# Binder design review: a PemK/MazF family toxin

The target is a type II toxin-antitoxin system PemK/MazF family toxin from Bacillus.

Target sequence: MGRMKPSRGDIYWADLEPVKGSEQGGFRPVFVVSNNLMNLTAPICICVPITRTSVNKNYPFLVEFEQNDWIINDNAIKEIEKMGNKFANQGGVLLCSQARAISKERLHVKMGTFKDDTQLKKVEEAIIHSFGLNLCEKCDTPLRPNGLKCGKCHHVHSKKCFGCKTVHSTKNNFCPQCGRGRSIKR

Starting minibinder sequence: MSRLRRRYRFVAEKRFGNIILDLFLARSGSFYAAVYTRRTLAEDRRLPFVPIDERDAQIVARS

Here is the predicted structure of the unmutated complex.
């Protein structure tokens, strides 16, 4: 019974139980980060829990947002209060290191949605970092944002396109943005 | 890449339109989902690879 139809950038009130260790649990707001093709077709989506406070706000896997970054559904706060919950209409912190795949059945109330793609790009970068999706293939050290080589072992993993300046994988034969290649002489 | 496959046991693969969902079981007993398309699979990428609770993994597996 997948009655909810989340979109990327939505905030839902969701049931995150059960959890393990220091994972954020309970009934709380979550931010939908999965792409809309997945959201449309799969019975699960990928969400990031939201908290109102964090002592380590300078970590790359934390993304702060403010009340003005999103549009809140008028009745959503009243609906969750009837469930015995409280949600201040303020900003929060996206705990991108705790992203989870959850079934859509866990989504209860659509709280609102982010206004534009600026914060979505920040969340994408934080998720890439926190999942180790941006690890050096030689030494597993996390790669720095916008870097061309690993900071520890100096393995070159990316190159900059001469034409459009896009940074992309050295495994690409052609720039994924503009199509410029390396098929020219040596 | 073969080192990462030794950390995780493949459990199941399911398709939802153009989305491919692979379920894995870690040595710790935790489940993980890898989500990709046929195009991203051809690029030998690991994105996204996220934890999933056993109940949610069962929903995927029986779908």
């Amino acid at each position: 019974m997948g009655r909810m139809k989340p979109s990327r950038g939505d905030i839902y009130w969701a049931d995150l139980e059960p959890v393990k260790g220091s994972e954020q649990g309970g009934f709380r707001p979550v931010f939908v980060v999965s792409n809309n093709l997945m959201n449309l077709t799969a019975p699960i989506c990928i969400c990031v829990p939201i908290t109102r406070t964090s002592v380590n706000k300078n970590y790359p896997f934390l993304v702060e947002f403010e009340q003005n970054d999103w549009i809140i559904n008028d009745n959503a706060i009243k609906e969750i209060e009837k469930m015995g919950n409280k949600f201040a209409n303020q900003g929060g912190v996206l705990l991108c290191s705790q992203a989870r795949a959850i079934s859509k059945e866990r989504l209860h109330v659509k709280m609102g949605t982010f206004k534009d793609d600026t914060q979505l790009k920040k969340v994408e970068e934080a998720i890439i970092h926190s999942f180790g999706l941006n690890l050096c293939e030689k030494c597993d050290t996390p790669l720095r944002p916008n870097g061309l080589k690993c900071g520890k072992c100096h393995h070159v993993h990316s190159k900059k396109c001469f034409g459009c300046k896009t940074v992309h994988s050295t495994k690409n034969n052609f720039c994924p943005q503009c199509g410029r290649g390396r098929s020219i002489k040596r | 890449m073969s080192r990462l496959r030794r950390r995780y046991r493949f459990v199941a693969e399911k398709r939802f339109g153009n989305i491919i969902l692979d379920l894995f079981l870690a040595r710790s007993g935790s489940f993980y989902a890898a989500v990709y398309t046929r195009r991203t699979l051809a690029e030998d990428r690991r994105l996204p690879f996220v934890p999933i609770d056993e109940r949610d993994a069962q929903i995927v597996a029986r779908s």

Every structure and outcome here reflects how a prediction model sees the interface, and none comes from an experiment.

## 1. V35I + P48F

V35I + P48F is predicted to strengthen binding and becomes the working design. Binder Pro48 only grazes target Leu133, whereas Phe48 rests against target Ile46 and Ile127. Binder Ile35 keeps valine's contact with target Met38 and adds Ile46, while binder Phe49 now meets target Leu133. Fuller hydrophobic coverage probably helps, though neither mutation is tested alone.

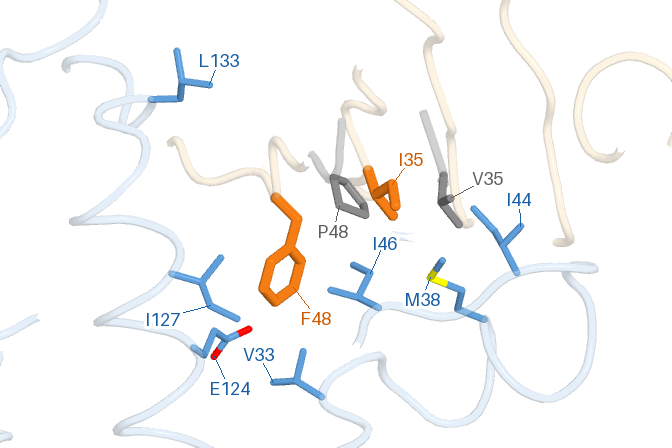
P48F and V35I near target Met38, Ile46 and Ile127, with old side chains gray, new ones orange and target residues blue. Only one of the repeated predictions is pictured each time, with dashes for its possible hydrogen bonds; only those that persist from model to model count as bonds in the text.

## 2. D56M

D56M is strongly disfavored by the calculation. Binder Asp56 lies against target Ile102 and Ser103 and forms a salt bridge with Arg106. With methionine, the binder cannot be placed reliably, which suggests that this site needs a compact, negatively charged side chain. The working design keeps Asp56.

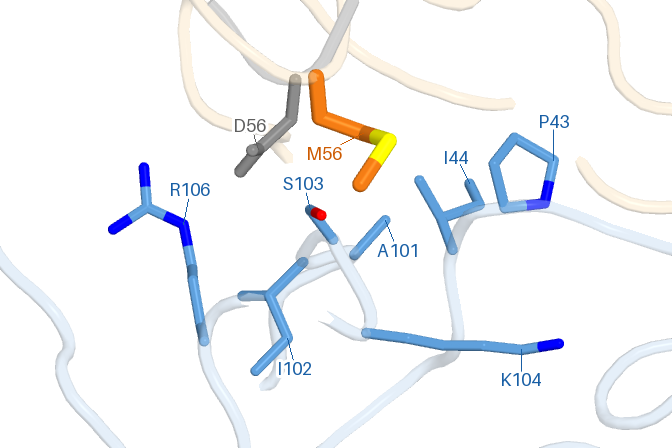
D56M, overlaid on the earlier pose, beside target Ile102, Ser103 and Arg106.

## 3. E54Y + S63P

With E54Y + S63P, the modelled interaction gets much weaker. Binder Glu54 has no consistent partner and Ser63 only brushes target Pro43, so the contacts do not explain why the variant's placement becomes uncertain. Neither mutation is kept.

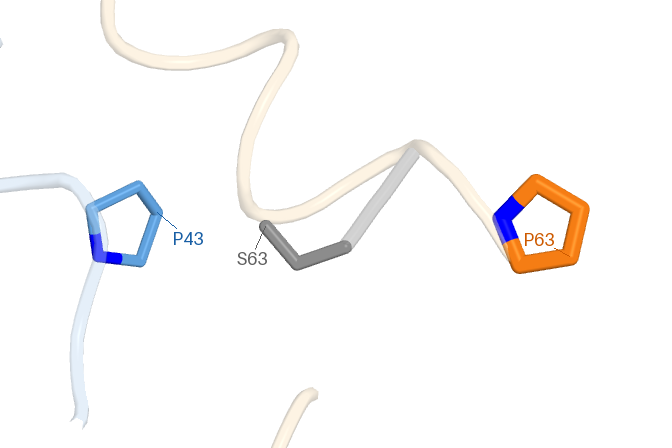
S63P, overlaid on the earlier pose, beside target Pro43.

## 4. R3V + F16P

R3V + F16P is predicted to impair binding and is set aside. Binder Phe16 covers target Thr41, Ala42 and Pro43. Proline makes a backbone hydrogen bond to Thr41 but loses Pro43, and it generally fits poorly in a strand. Removing binder Arg3 ends a possible repulsion with target Lys152, apparently without compensating.

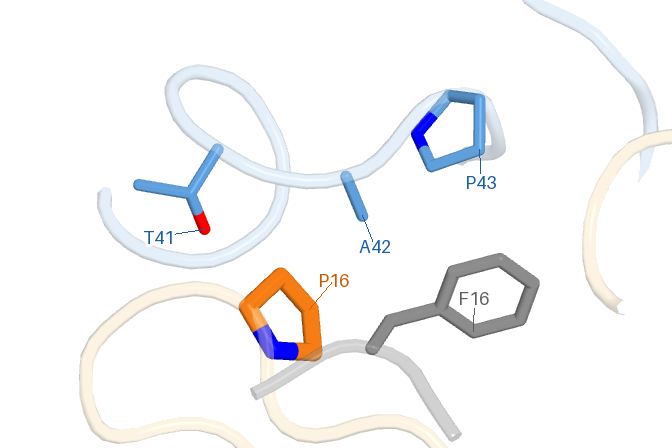
F16P beside target Thr41, Ala42 and Pro43.

## 5. I35M + F48N

I35M + F48N is predicted to diminish binding sharply and is dropped. Binder Ile35 and Phe48 together cover target Met38, Ile46 and Ile127, and the variant has no dependable placement. Small, polar asparagine seems ill suited to that greasy surface, although the flexible methionine may contribute.

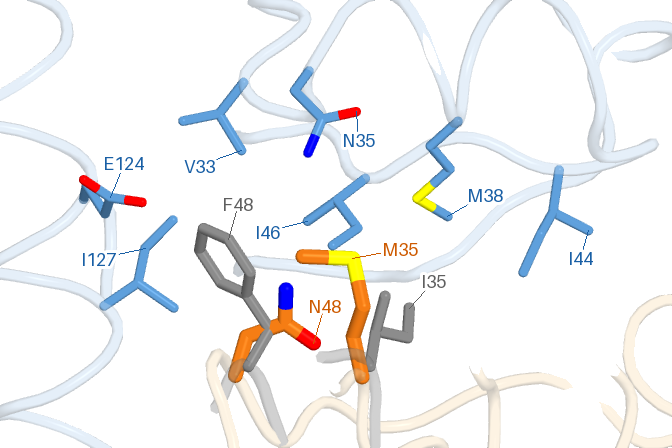
I35M and F48N, overlaid on the earlier pose, near target Met38, Ile46 and Ile127.

## 6. R3M + F49G

The calculation disfavors R3M + F49G, so the working design stands. Binder Phe49 leans on target Leu133, while glycine merely skims Phe131 and may loosen the binder's fourth strand. Those costs may outweigh a new contact between binder Phe48 and target Phe131, and the removal of a like charge near target Lys152.

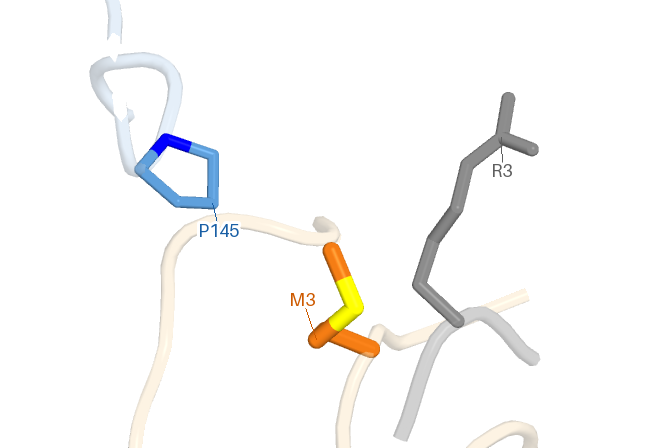
R3M near target Pro145, with the old binder overlaid on the new pose.

## 7. F49M + I59T

F49M + I59T is predicted to weaken binding and is not retained. Binder Met49 trades target Leu133 for Leu135. In the binder's third helix, Thr59 only brushes target Pro43 and Ser103, where isoleucine sat against Pro43. Either change in nonpolar packing could be responsible.

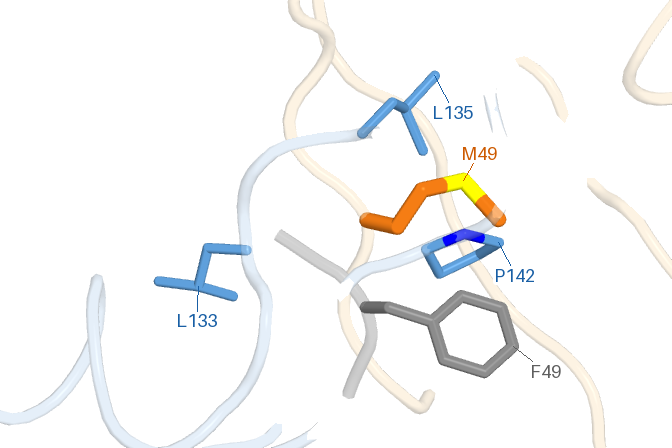
F49M among target Leu133, Leu135 and Pro142.

## 8. I19M + I52N

I19M + I52N is heavily disfavored by the calculation and is discarded. Binder Ile19 contacts target Leu37 and Met38, and binder Ile52 contacts target Ala101. With both replaced, the binder's position is uncertain, perhaps because two branched hydrophobic supports give way to a flexible and a polar side chain.

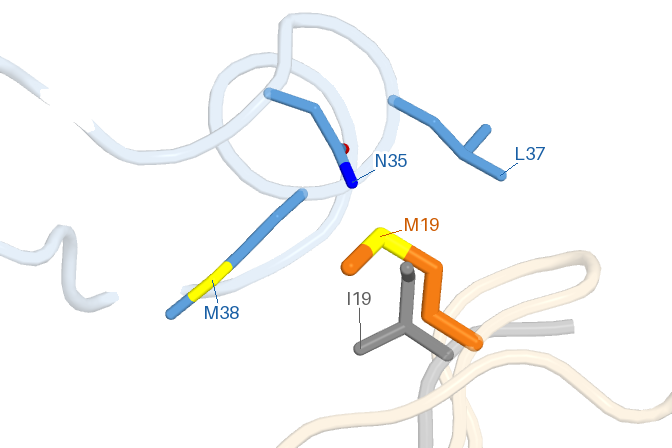
I19M, overlaid on the earlier pose, near target Asn35, Leu37 and Met38.

## 9. F16M

The modelled interaction gets weaker with F16M. Methionine retains only target Ala42 from the Thr41 to Pro43 stretch that binder Phe16 spans. This single mutation suggests that the ring's breadth matters beyond simple hydrophobicity, and Phe16 stays.

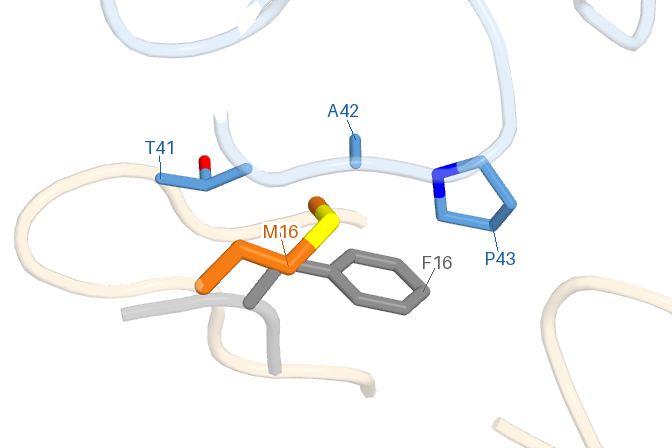
F16M beside target Thr41, Ala42 and Pro43.

## 10. L47V + F49W

L47V + F49W is predicted to diminish binding and is left out. Binder Val47 loses leucine's light touch on target Leu133 and Leu135. Binder Trp49 still meets Leu133, but its extra bulk adds no partner, and binder Pro51 loses target Phe131. The fourth strand may sit less snugly.

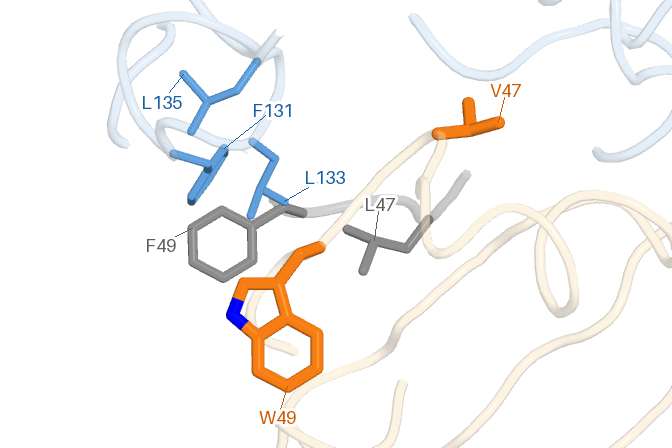
F49W and L47V near target Phe131, Leu133 and Leu135.

## 11. P51A + D56N

P51A + D56N is predicted to impair binding severely and is rejected. The variant cannot be positioned with confidence. Binder Pro51 contacts target Phe131 and shares a backbone hydrogen bond with Ala101, a bond alanine could in principle keep. Asparagine resembles binder Asp56 in shape but lacks the charge that pairs with target Arg106. As in step 2, lost charge is a plausible cause, though P51A may contribute.

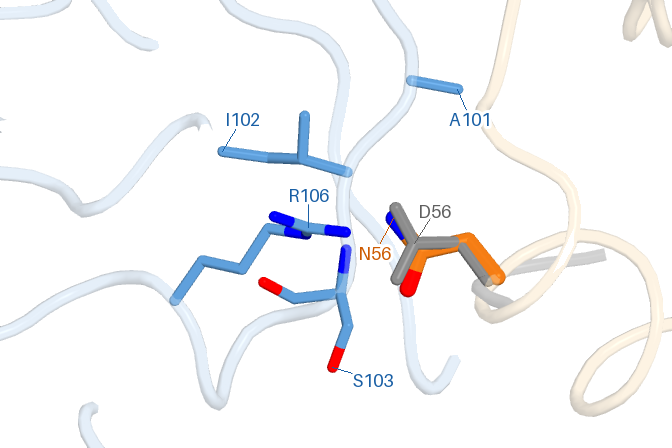
D56N, overlaid on the earlier pose, beside target Ile102, Ser103 and Arg106.

## 12. I19V + F49Y

I19V + F49Y is disfavored by the calculation and is not adopted. Binder Val19 still reaches target Leu37 and Met38, albeit with a smaller side chain. Binder Tyr49 leaves target Leu133 and only grazes Phe131, so thinner packing at either position may explain the result.

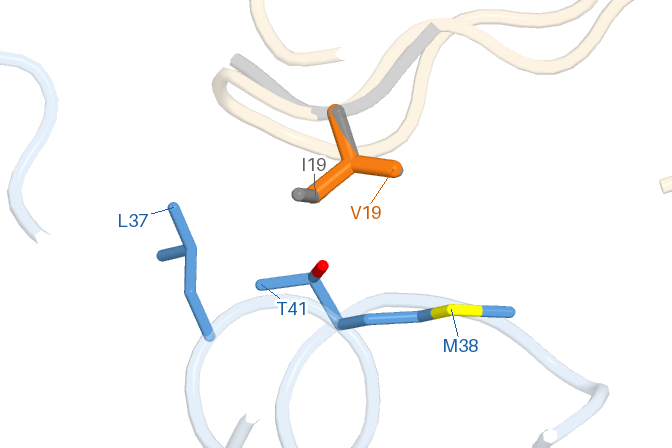
I19V near target Leu37, Met38 and Thr41, with the old binder overlaid on the new pose.

## 13. R46P

R46P is predicted to boost binding and joins the working design. In a binder loop, Arg46 makes only glancing contact with target Ile128 and Asn134, whereas proline settles against Phe131. The pose shifts, separating binder Phe49 from target Leu133 and binder Pro51 from Phe131. Proline plausibly offers the aromatic ring a nonpolar partner while stiffening the loop.

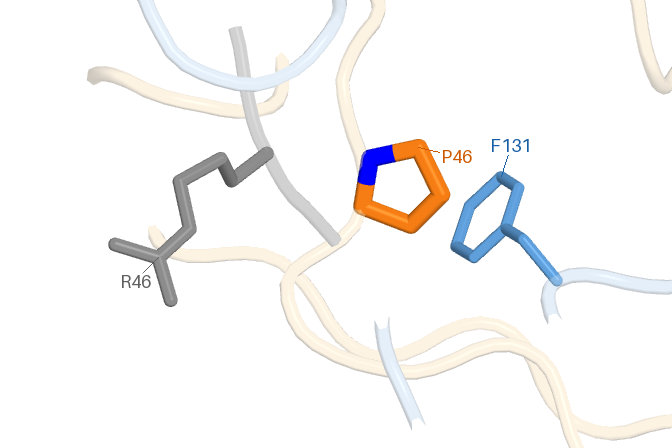
R46P beside target Phe131, with the old binder overlaid on the new pose.

## 14. F31Y

F31Y makes the modelled interaction weaker than that of the new working design. Neither side chain at this position in the binder's third strand touches the target consistently, so the contacts offer no explanation. Phe31 remains.

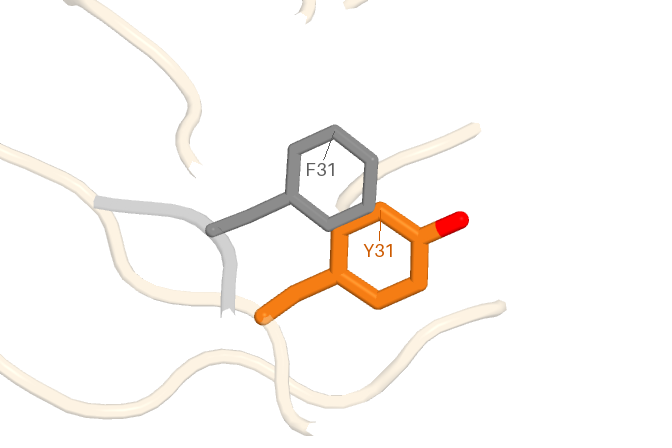
F31Y, with no target residue close enough to draw.

## 15. L21F + P51W

L21F + P51W is predicted to weaken binding and is passed over. Binder Phe21 keeps target Ile44 and adds Met38, and binder Trp51 adds target Arg100 while preserving the backbone bond to Ala101. However, binder Ile52 loses target Ile44. The larger rings may disturb the neighboring fit despite their added contacts.

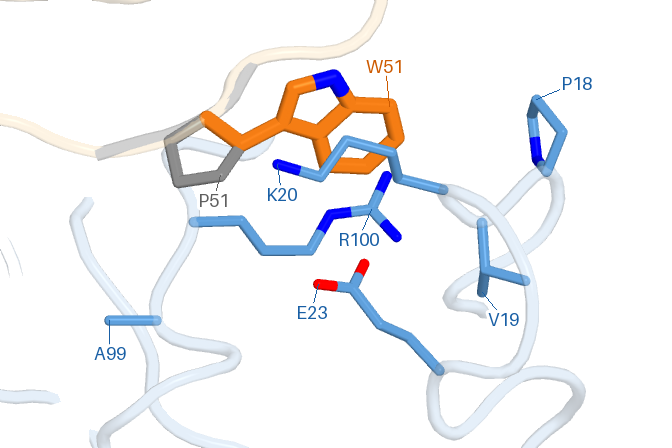
P51W near target Pro18, Ala99 and Arg100, with the old binder overlaid on the new pose.

## 16. N18M + R45I

The calculation strongly disfavors N18M + R45I, and neither is carried forward. Both sit in binder loops, where Asn18 scarcely reaches target Leu37 and Arg45 has no regular partner. Such sparse contacts do not account for the loss of a reliable pose.

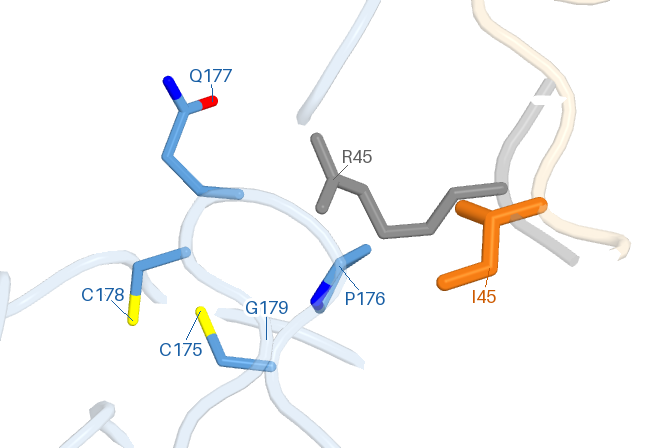
R45I, overlaid on the earlier pose, near target Cys175 through Gly179.

## 17. G17V + V50I

With G17V + V50I, the modelled interaction gets far weaker, and the working design is unchanged. Binder Val50 nestles among target Ile46, Ala99, Arg100 and Ala101, while binder Gly17 lightly touches target Thr41. The variant's placement is unresolved. Isoleucine may overfill the site, or valine may strain a loop that needs glycine's flexibility.

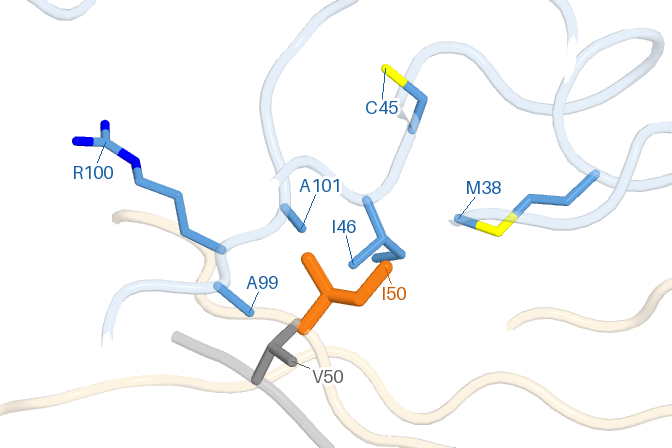
V50I, overlaid on the earlier pose, among target Ile46, Ala99, Arg100 and Ala101.

## 18. N18R + I35V

N18R + I35V is predicted to improve binding and is kept. Binder Arg18 lies against target Leu37, which asparagine hardly reached, probably using its long aliphatic stem. Binder position 35 returns to valine and still contacts target Met38. Elsewhere, binder Arg7 gains a salt bridge with target Asp140. The two mutations' contributions cannot be separated.

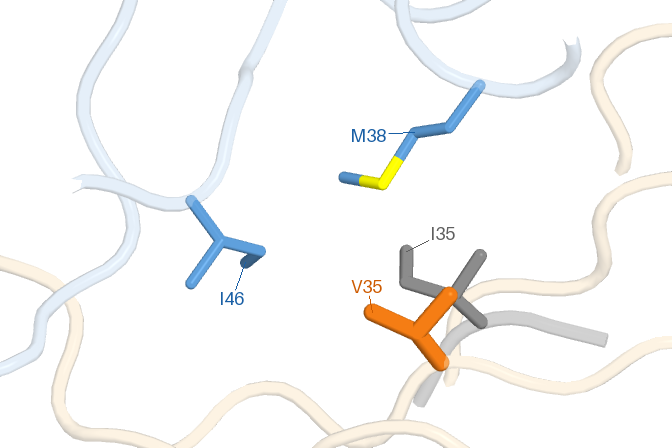
I35V beside target Met38 and Ile46.

## What the predictions favor

The best design comes from step 18. It differs from the start by N18R + R46P + P48F, is strongly favored over it by the calculation, and has a confidently predicted interface.

Final sequence: MSRLRRRYRFVAEKRFGRIILDLFLARSGSFYAAVYTRRTLAEDRPLFFVPIDERDAQIVARS

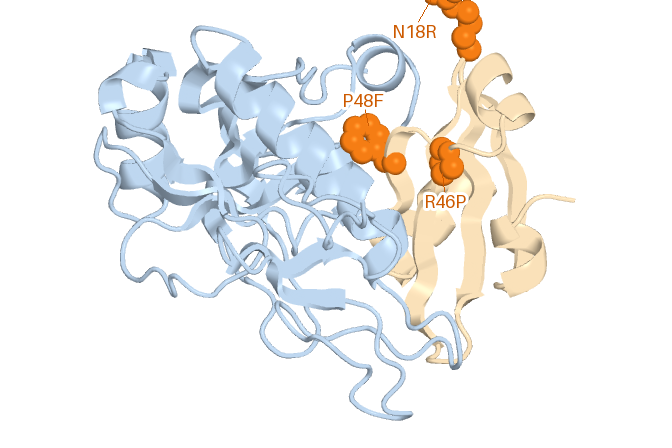
The final complex, with the target pale blue, the binder pale orange and side chains that differ from the start as orange spheres.

The predictions favor a closely fitted hydrophobic face. Binder Phe48 supplies a broad ring for target Val33, Ser34, Ile46 and Ile127, and binder Phe16 supplies another for target Thr41 to Pro43. Binder Pro46 and Phe49 share target Phe131. Medium-sized aliphatic residues at binder positions 19, 21, 35, 50, 52, 59 and 60 cover target Leu37, Met38, Pro43, Ile44, Ile46 and Ala99 to Ala101, with Arg18 also reaching Leu37.

Among polar contacts, the best-supported preference is aspartate at binder position 56, facing target Arg106, which also pairs with binder Asp53. The favored design additionally has the backbone hydrogen bond between binder Pro51 and target Ala101, and the salt bridge between binder Arg7 and target Asp140.

The calculations argue against neutralizing binder Asp56 or removing the ring of Phe16. Less certainly, because the mutations come in pairs, they disfavor polar residues at binder positions 48, 52 and 59, extra bulk at 17, 21, 50 and 51, and every tested replacement for Phe49. Positions with little target contact also deserve care, since even F31Y is predicted to weaken binding.